The surface this binder covered, on a rhodanese domain protein from Prosthecochloris, was largely hydrophobic. It ran from a proline-rich stretch and a helix near the N-terminus across to a helix near the C-terminus, with histidines and arginines along its edges.

Target sequence: MLENFFKPPDPLAFTERMVEHSFSVPNISTAELETLIAQKAPIVLFDVRQQEEYDTSHIQGAIHLDPRISKDDFIAAHKKKCQEKHLVFYCSVGHRSSEMIAKLDECRKQTEASACSNLKGGIFRWYNEGRPVVTGNGVTDAIHEYNALWAMMIKKRKP

Starting binder, a helical miniprotein of 63 residues: NSREFEERADALSDRDFDLFSQLFSEVENNPGGDWEKIAEKYVKDMSPDGKEVYDLFIEAAKQ

This is the structural model for those sequences.
């Protein structure tokens, strides 16, 4: 039983609710994703951000997926790796990734994926919880802010 | 206070909730845009309760 005084307001949580209102797609939490990774579950993790955002940092093992990719291009590029996998999509806060799942839902059957889920709170929630993000050079504290409003929802790391 | 913010957010009318969703969607789709000007467009049509939640959200975000 924790004191509410210790826990400040969480604007990212409100943003998560707004995304869930806008899109009727499955979600998993960061804790659930961590569990799937630890268990070596058959997942494919897609980072649904712009290349610059991905290059700044991403969740280890994530495949970059341009938010504007066409359905046909997605299938052509990724069908084989998605077969019988749980596809997990994330972006900064979950909006672009939820939109992607909605766009590709009928195509999930064409890839024969077992499920599609949005990472609730995206990489911002993952980052705010102190979880690792990487570049090609290893673990980093860097994170791309996307826009000025979204940037306010990041808990900046301090040494 | 996170409890006040959460309680007020839970009490939002469907209309105010929909306006928030449209606001967030437009900001997401216009990352180089003026998010304050976008927000003004939706906030002006909110109920007093919706406007209060918006102010609390911004206060929380500027923390």
């Amino acid at each position: 039983m924790l004191e509410n005084f210790f826990k400040p307001p969480d604007p990212l949580a409100f943003t998560e609710r707004m995304v869930e209102h806008s899109f009727s797609v499955p979600n998993i939490s960061t804790a659930e994703l961590e569990t799937l990774i630890a268990q070596k579950a058959p997942i494919v993790l897609f980072d649904v951000r712009q290349q610059e955002e991905y290059d700044t940092s991403h969740i280890q093992g994530a495949i970059h997926l341009d938010p504007r990719i066409s359905k046909d291009d997605f299938i052509a590029a990724h069908k084989k790796k998605c077969q019988e996998k749980h596809l997990v999509f994330y972006c900064s806060v979950g909006h672009r990734s939820s939109e992607m799942i909605a766009k590709l839902d009928e195509c999930r059957k064409q890839t024969e994926a077992s499920a599609c889920s949005n990472l609730k709170g995206g990489i911002f929630r993952w980052y705010n919880e102190g979880r690792p993000v990487v570049t090609g050079n290893g673990v980093t504290d860097a994170i791309h802010e996307y826009n000025a409003l979204w940037a306010m929802m990041i808990k900046k790391r301090k040494p | 206070n996170s409890r006040e913010f959460e309680e007020r957010a839970d009490a939002l009318s469907d209309r105010d909730f929909d306006l928030f969703s449209q606001l967030f969607s437009e900001v997401e789709n216009n990352p180089g845009g003026d998010w304050e000007k976008i927000a003004e467009k939706y906030v002006k049509d909110m109920s007093p309760d919706g406007k209060e939640v918006y102010d609390l959200f911004i206060e929380a975000a500027k923390q």

All structures and outcomes here came from computation, and none was tested by experiment. Every edit was made to the binder, each time starting from the current lead.

The first design combined F5M in helix 1 with V53P in helix 4. All told, the variant was predicted to bind the target far more weakly. Both original side chains had rested against target F14, but the variant could not be placed reliably, so its contacts were unknown. Proline lacks the backbone NH that a helix needs, making damage to helix 4 a plausible cause.

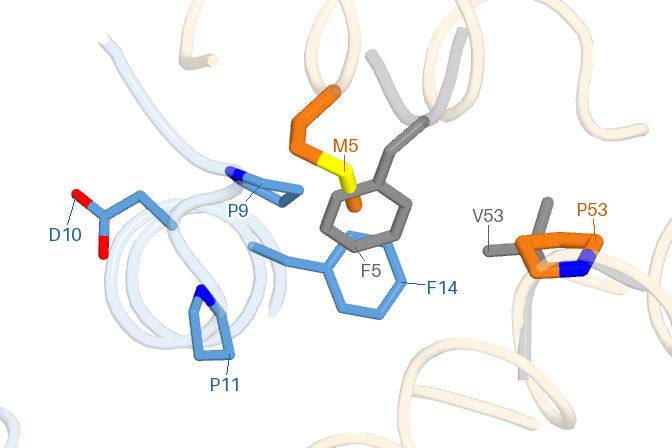
F5M and V53P laid onto the earlier pose near target P9, P11 and F14, with old side chains gray, new ones orange and target residues blue. Dashes in these pictures mark polar contacts in a single prediction; the description keeps to bonds found in a majority of the models.

The binder bearing S21V, F24A and E28S, all in helix 2, underperformed the current lead in the predictions. V21 settled against target M18 and H21. However, F24 had spanned target F14, T15, M18 and W150, and alanine reached only M18. Serine at 28 gave up the glutamate's salt bridge to target R96 and its contact with W150. The shorter side chains probably left the middle of the interface underfilled.

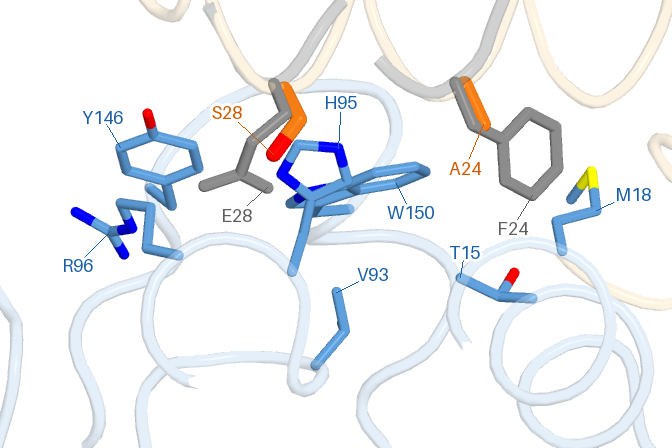
E28S and F24A beside target M18, H95, R96 and W150.

With S21P and F24V, the modelled complex seemed far more loosely bound. No dependable binding arrangement emerged. Proline may have distorted helix 2, and valine, short and branched near the backbone, may have been a poor substitute for the ring that had reached from target F14 to W150.

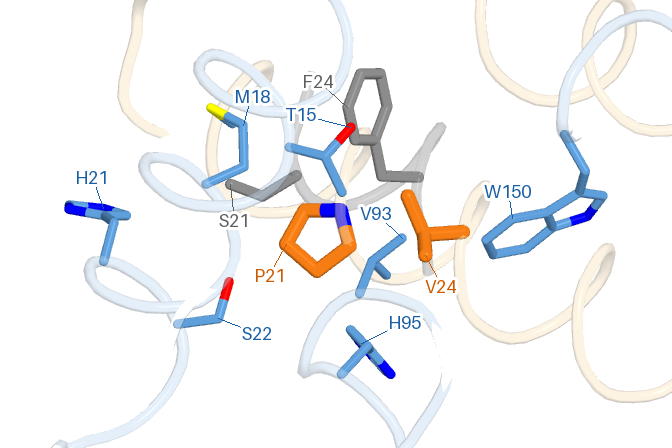
F24V and S21P near target M18, H21, S22 and W150.

Predicted binding after F24H and E28M was much weaker. H24 hydrogen-bonded to target H95 but lost touch with F14 and T15. M28 kept the glutamate's packing without its salt bridge to target R96 or hydrogen bond to W150. A polar ring in a greasy site, and a greasy chain in a partly polar one, could each have been costly.

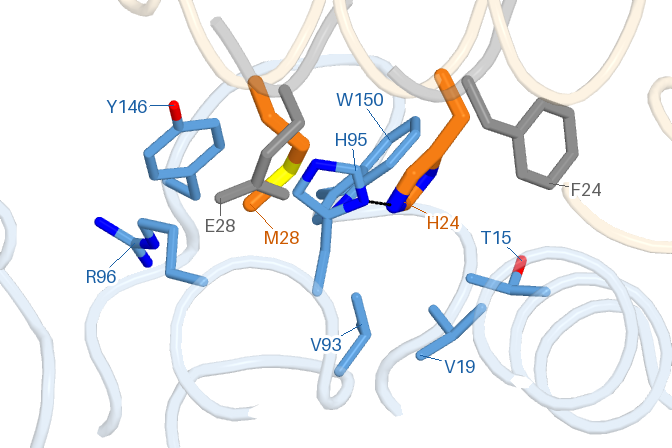
E28M and F24H among target T15, H95, R96, Y146 and W150.

Next came F17L and F20L, a turn apart on helix 2. This variant was predicted to bind much more strongly and became the current lead. The leucines kept the same target partners, M18 and H21 for position 17, and F14 and M18 for position 20. Meanwhile, binder S2 formed a backbone-to-backbone hydrogen bond with target K7, and binder F5 reached target P9. Smaller hydrophobic side chains may have let the binder seat more comfortably, though the contacts alone hardly explained so large a gain.

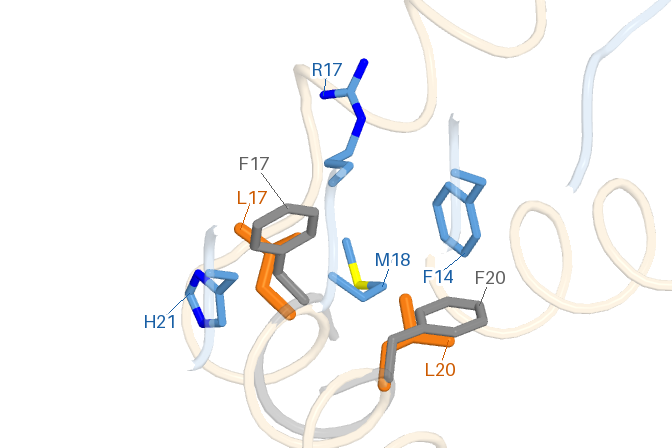
F17L and F20L facing target F14, R17, M18 and H21.

The binder bearing A9V, F24L and S25A was predicted to perform about like the current lead, so these edits were set aside. L24 retained all the phenylalanine's partners, suggesting that this site did not require an aromatic ring. V9, in helix 1, stayed against target F14 but lost R17, while position 25 only grazed target H95 before and after.

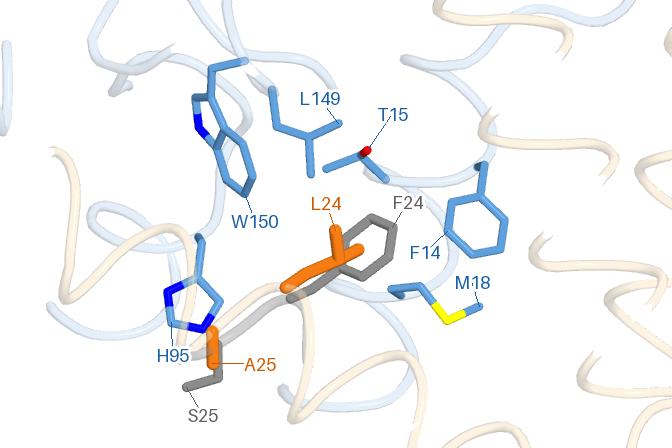
F24L and S25A near target F14, M18, H95 and W150.

With F5M, W35V and F57M, the complex seemed far more loosely bound in the model. It had no trustworthy pose from which to read new contacts. F5 had covered target P9 and F14; W35, in helix 3, had covered A148, L149 and M152; and F57, in helix 4, had bridged P11, F14, L149 and M153. Removing these rings together probably stripped away much hydrophobic packing and may have loosened the binder's own fold.

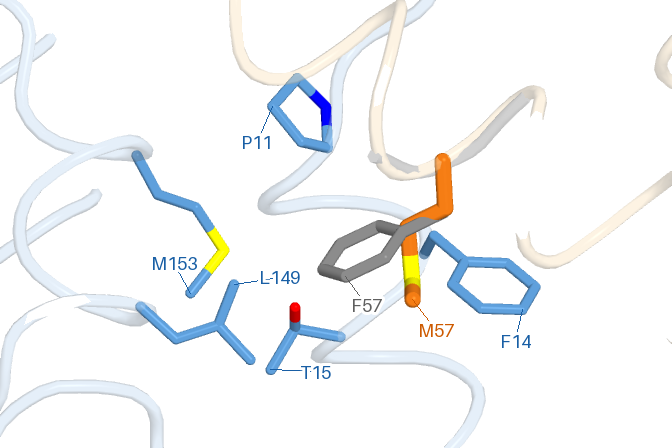
F57M laid onto the earlier pose beside target P11, F14, L149 and M153.

Computed binding after A9V, S25A and E28D was stronger, and this design became the current lead. V9 touched target F14 and R17, as alanine had, and A25 now nestled against target H95. The shorter D28 gave up the salt bridge to target R96 but hydrogen-bonded to both H95 and W150, keeping the backbone hydrogen bond to Y146. Since A9V and S25A had brought no gain alongside F24L, aspartate was a plausible contributor, although it was never tested alone.

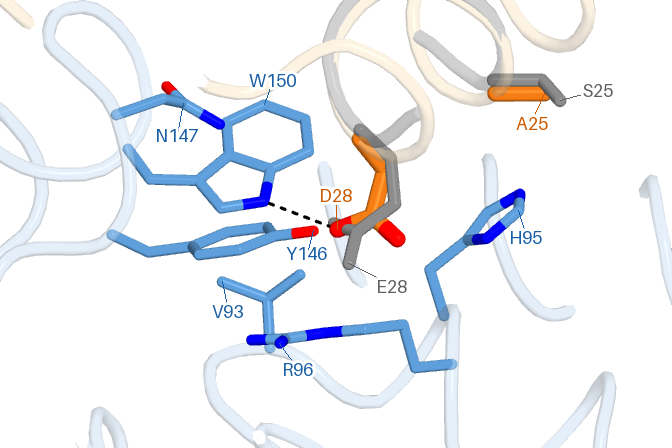
E28D and S25A beside target H95, R96, Y146 and W150.

All told, the variant with F5Q and E6Q in helix 1 was expected to bind more weakly. Q5 kept target P9 but lost F14, and the neutral Q6 merely brushed target R17, with which glutamate had formed a salt bridge. Either the lost hydrophobic cover or the lost charge pair could have accounted for the drop.

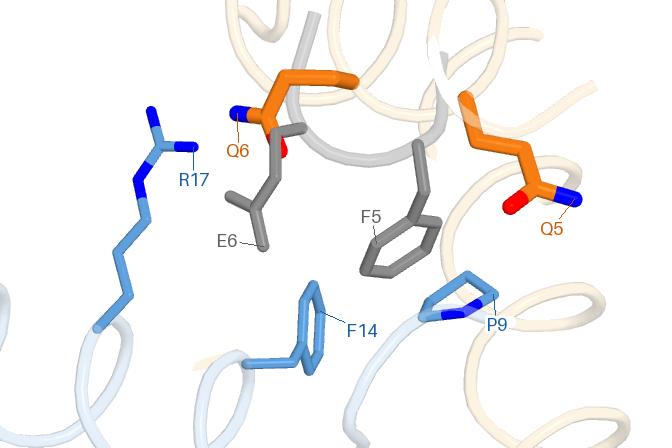
F5Q and E6Q facing target P9, F14 and R17.

The binder bearing R3E, D14E and F24L outperformed the current lead in the predictions and replaced it. L24 again reached target F14, T15, M18 and W150. E3 made no lasting contact, where arginine had only skimmed the target, and position 14 stayed at the fringe of target H21. Elsewhere, binder A61 gained target M152, while L20 lost M18 and F57 lost L149. These small shifts offered no clear explanation for the improvement.

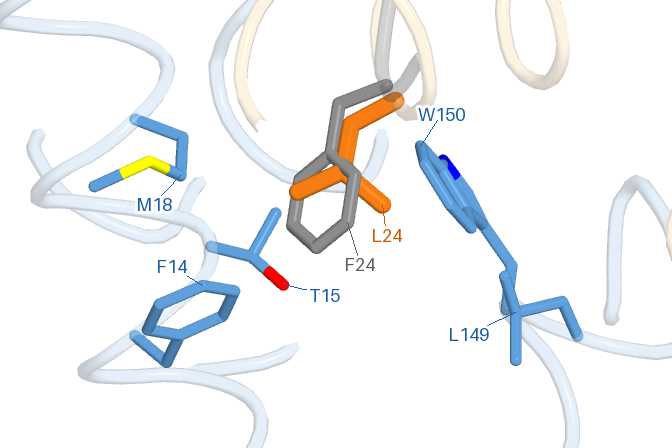
F24L among target F14, T15, M18, L149 and W150.

With D18S, L24M and I58L, the modelled complex seemed more loosely bound. Serine dropped the hydrogen bond that D18, in helix 2, had made to target H21. M24 stayed hydrophobic but no longer reached target T15, and position 58 remained marginal to target L149. The changes at 18 and 24 were therefore the likelier culprits.

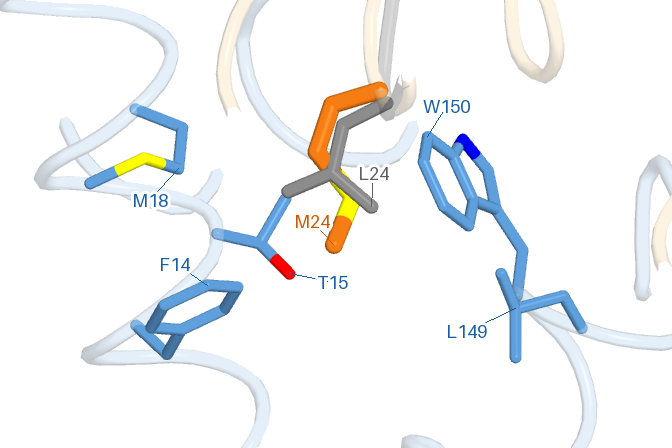
L24M among target F14, T15, M18, L149 and W150.

Predicted binding after S2A, G32D and D34S was about the same, and the current lead stayed. A2 held target K7 just as serine had, through packing and a hydrogen bond between backbones that needed no hydroxyl. Positions 32 and 34 lay in a loop and had no persistent target contact in either version.

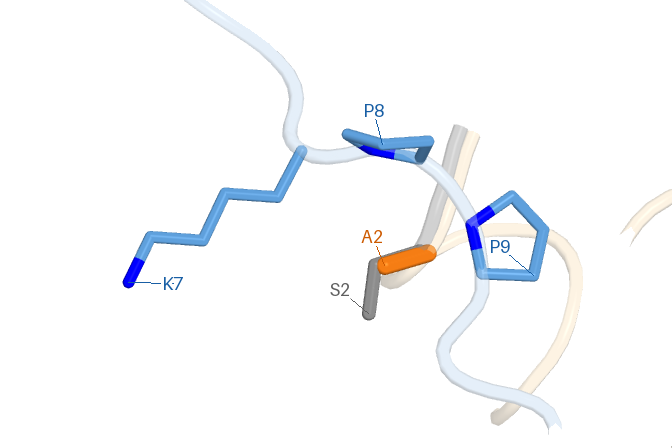
S2A beside target K7, P8 and P9.

L17F, L20F and D28E restored the starting residues at those positions. All told, this variant was predicted to bind far more weakly. F17 kept target M18 and H21, F20 added M18 to its contact with F14, and E28 recovered the salt bridge to R96. Yet position 28 lost its hydrogen bond to target W150, and binder L24 lost target F14. The result agreed with the earlier gains and suggested that a snug fit mattered more here than extra reach.

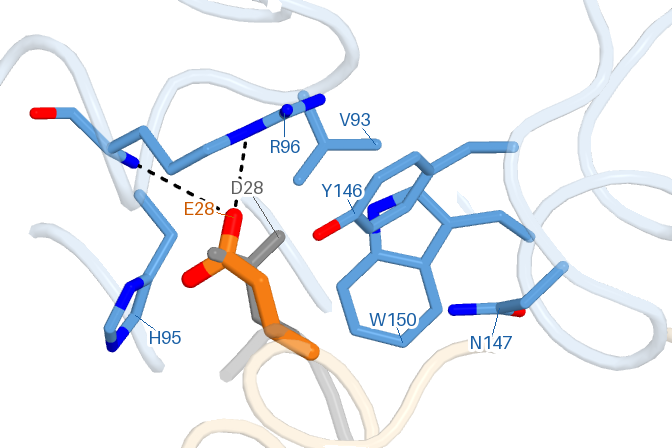
D28E beside target H95, R96, Y146 and W150.

The binder bearing L20Y and S21M fell far short of the current lead in the predictions. Y20 kept target F14, added M18 and hydrogen-bonded to T15, while M21 pressed against target M18, V19 and S22, a patch that serine had hardly engaged. At the same time, binder N1 and S2 let go of target F6 and K7. The added bulk on helix 2 may have shifted the binder at the expense of its N-terminal grip.

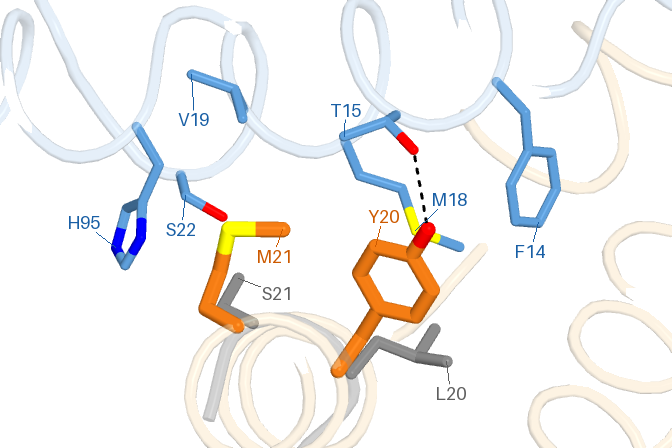
S21M and L20Y near target F14, T15, M18, V19 and S22, with the old binder laid onto the new pose.

With V27Y in helix 2 and A61M in helix 4, the computed complex seemed much more loosely bound. Y27 touched target L149 and W150, just as valine had, and M61 added target L149 and M153 to alanine's P11 and M152. However, binder W35 lost target A148, and the binder's N-terminus lost packing against F6 and K7. These sites were probably already well filled.

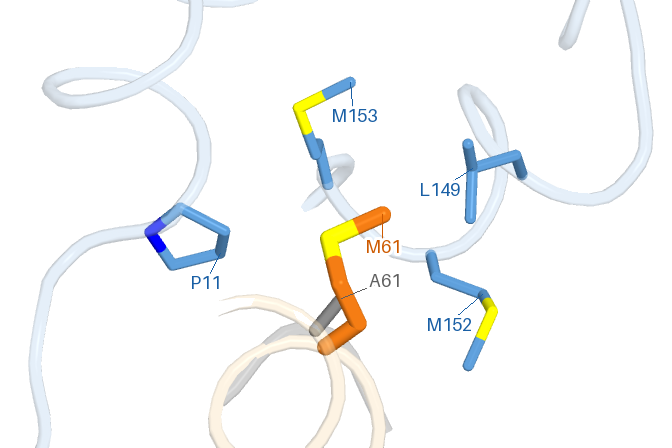
A61M among target P11, L149, M152 and M153.

Modelled binding after E3W, E6S and S21F was much weaker. W3 found target F6, where glutamate had been idle, and S6 traded the salt bridge with target R17 for hydrogen bonds. F21 spread across target M18, V19, S22, F23 and H95, but binder S2 lost K7 and binder A25 lost H95. Crowding, the missing charge pair, or both may have outweighed the new contacts.

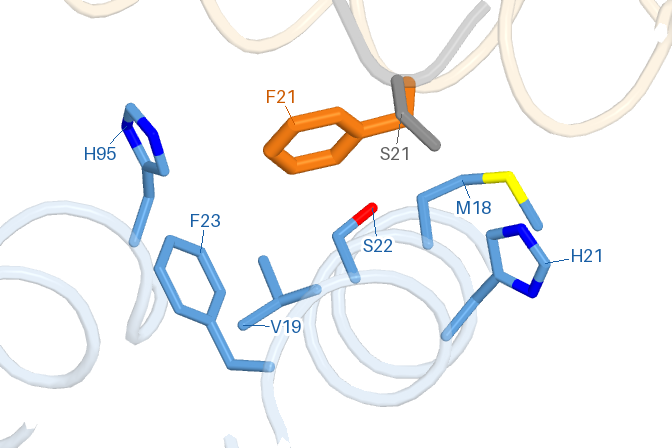
S21F among target M18, V19, S22, F23 and H95.

The best design overall was the one that introduced R3E, D14E and F24L, having inherited F17L, F20L, A9V, S25A and E28D. It was predicted to bind far more strongly than the starting binder, with a confidently modelled interface.

Final sequence: NSEEFEERVDALSERDLDLLSQLLAEVDNNPGGDWEKIAEKYVKDMSPDGKEVYDLFIEAAKQ

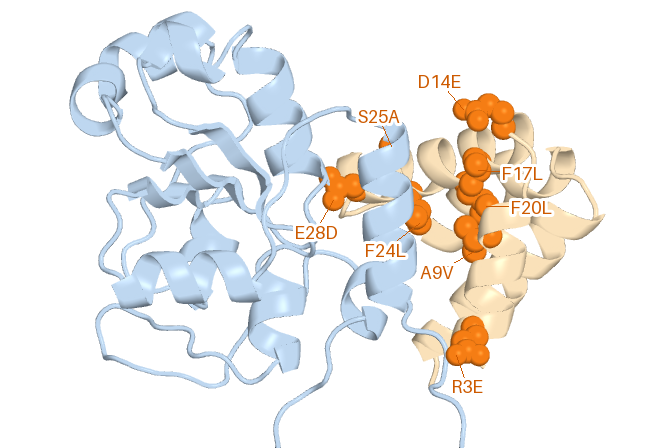
The final complex, with the target pale blue, the binder pale orange and side chains that differ from the start as orange spheres.

For this target, the predictions favored a close hydrophobic fit around its F14, M18 and W150. On the binder, that meant leucines at 17 and 20 and a leucine or phenylalanine at 24, with leucine in the best design. F5, W35 and F57 supplied aromatic cover on either side, supported by the compact V9, V27, V53 and A61. Around the rim, the favored arrangement was acidic: binder E6 and D10 paired with target R17, D18 with H21, and the short D28 with H95 and W150.

The predictions disfavored prolines within the helices, small or polar residues at 24, loss of the flanking aromatics, and bulky replacements at 20, 21, 27 or 61. Because edits came in groups, these preferences were inferences, but several designs that gained local contacts lost others elsewhere and were predicted to bind more weakly.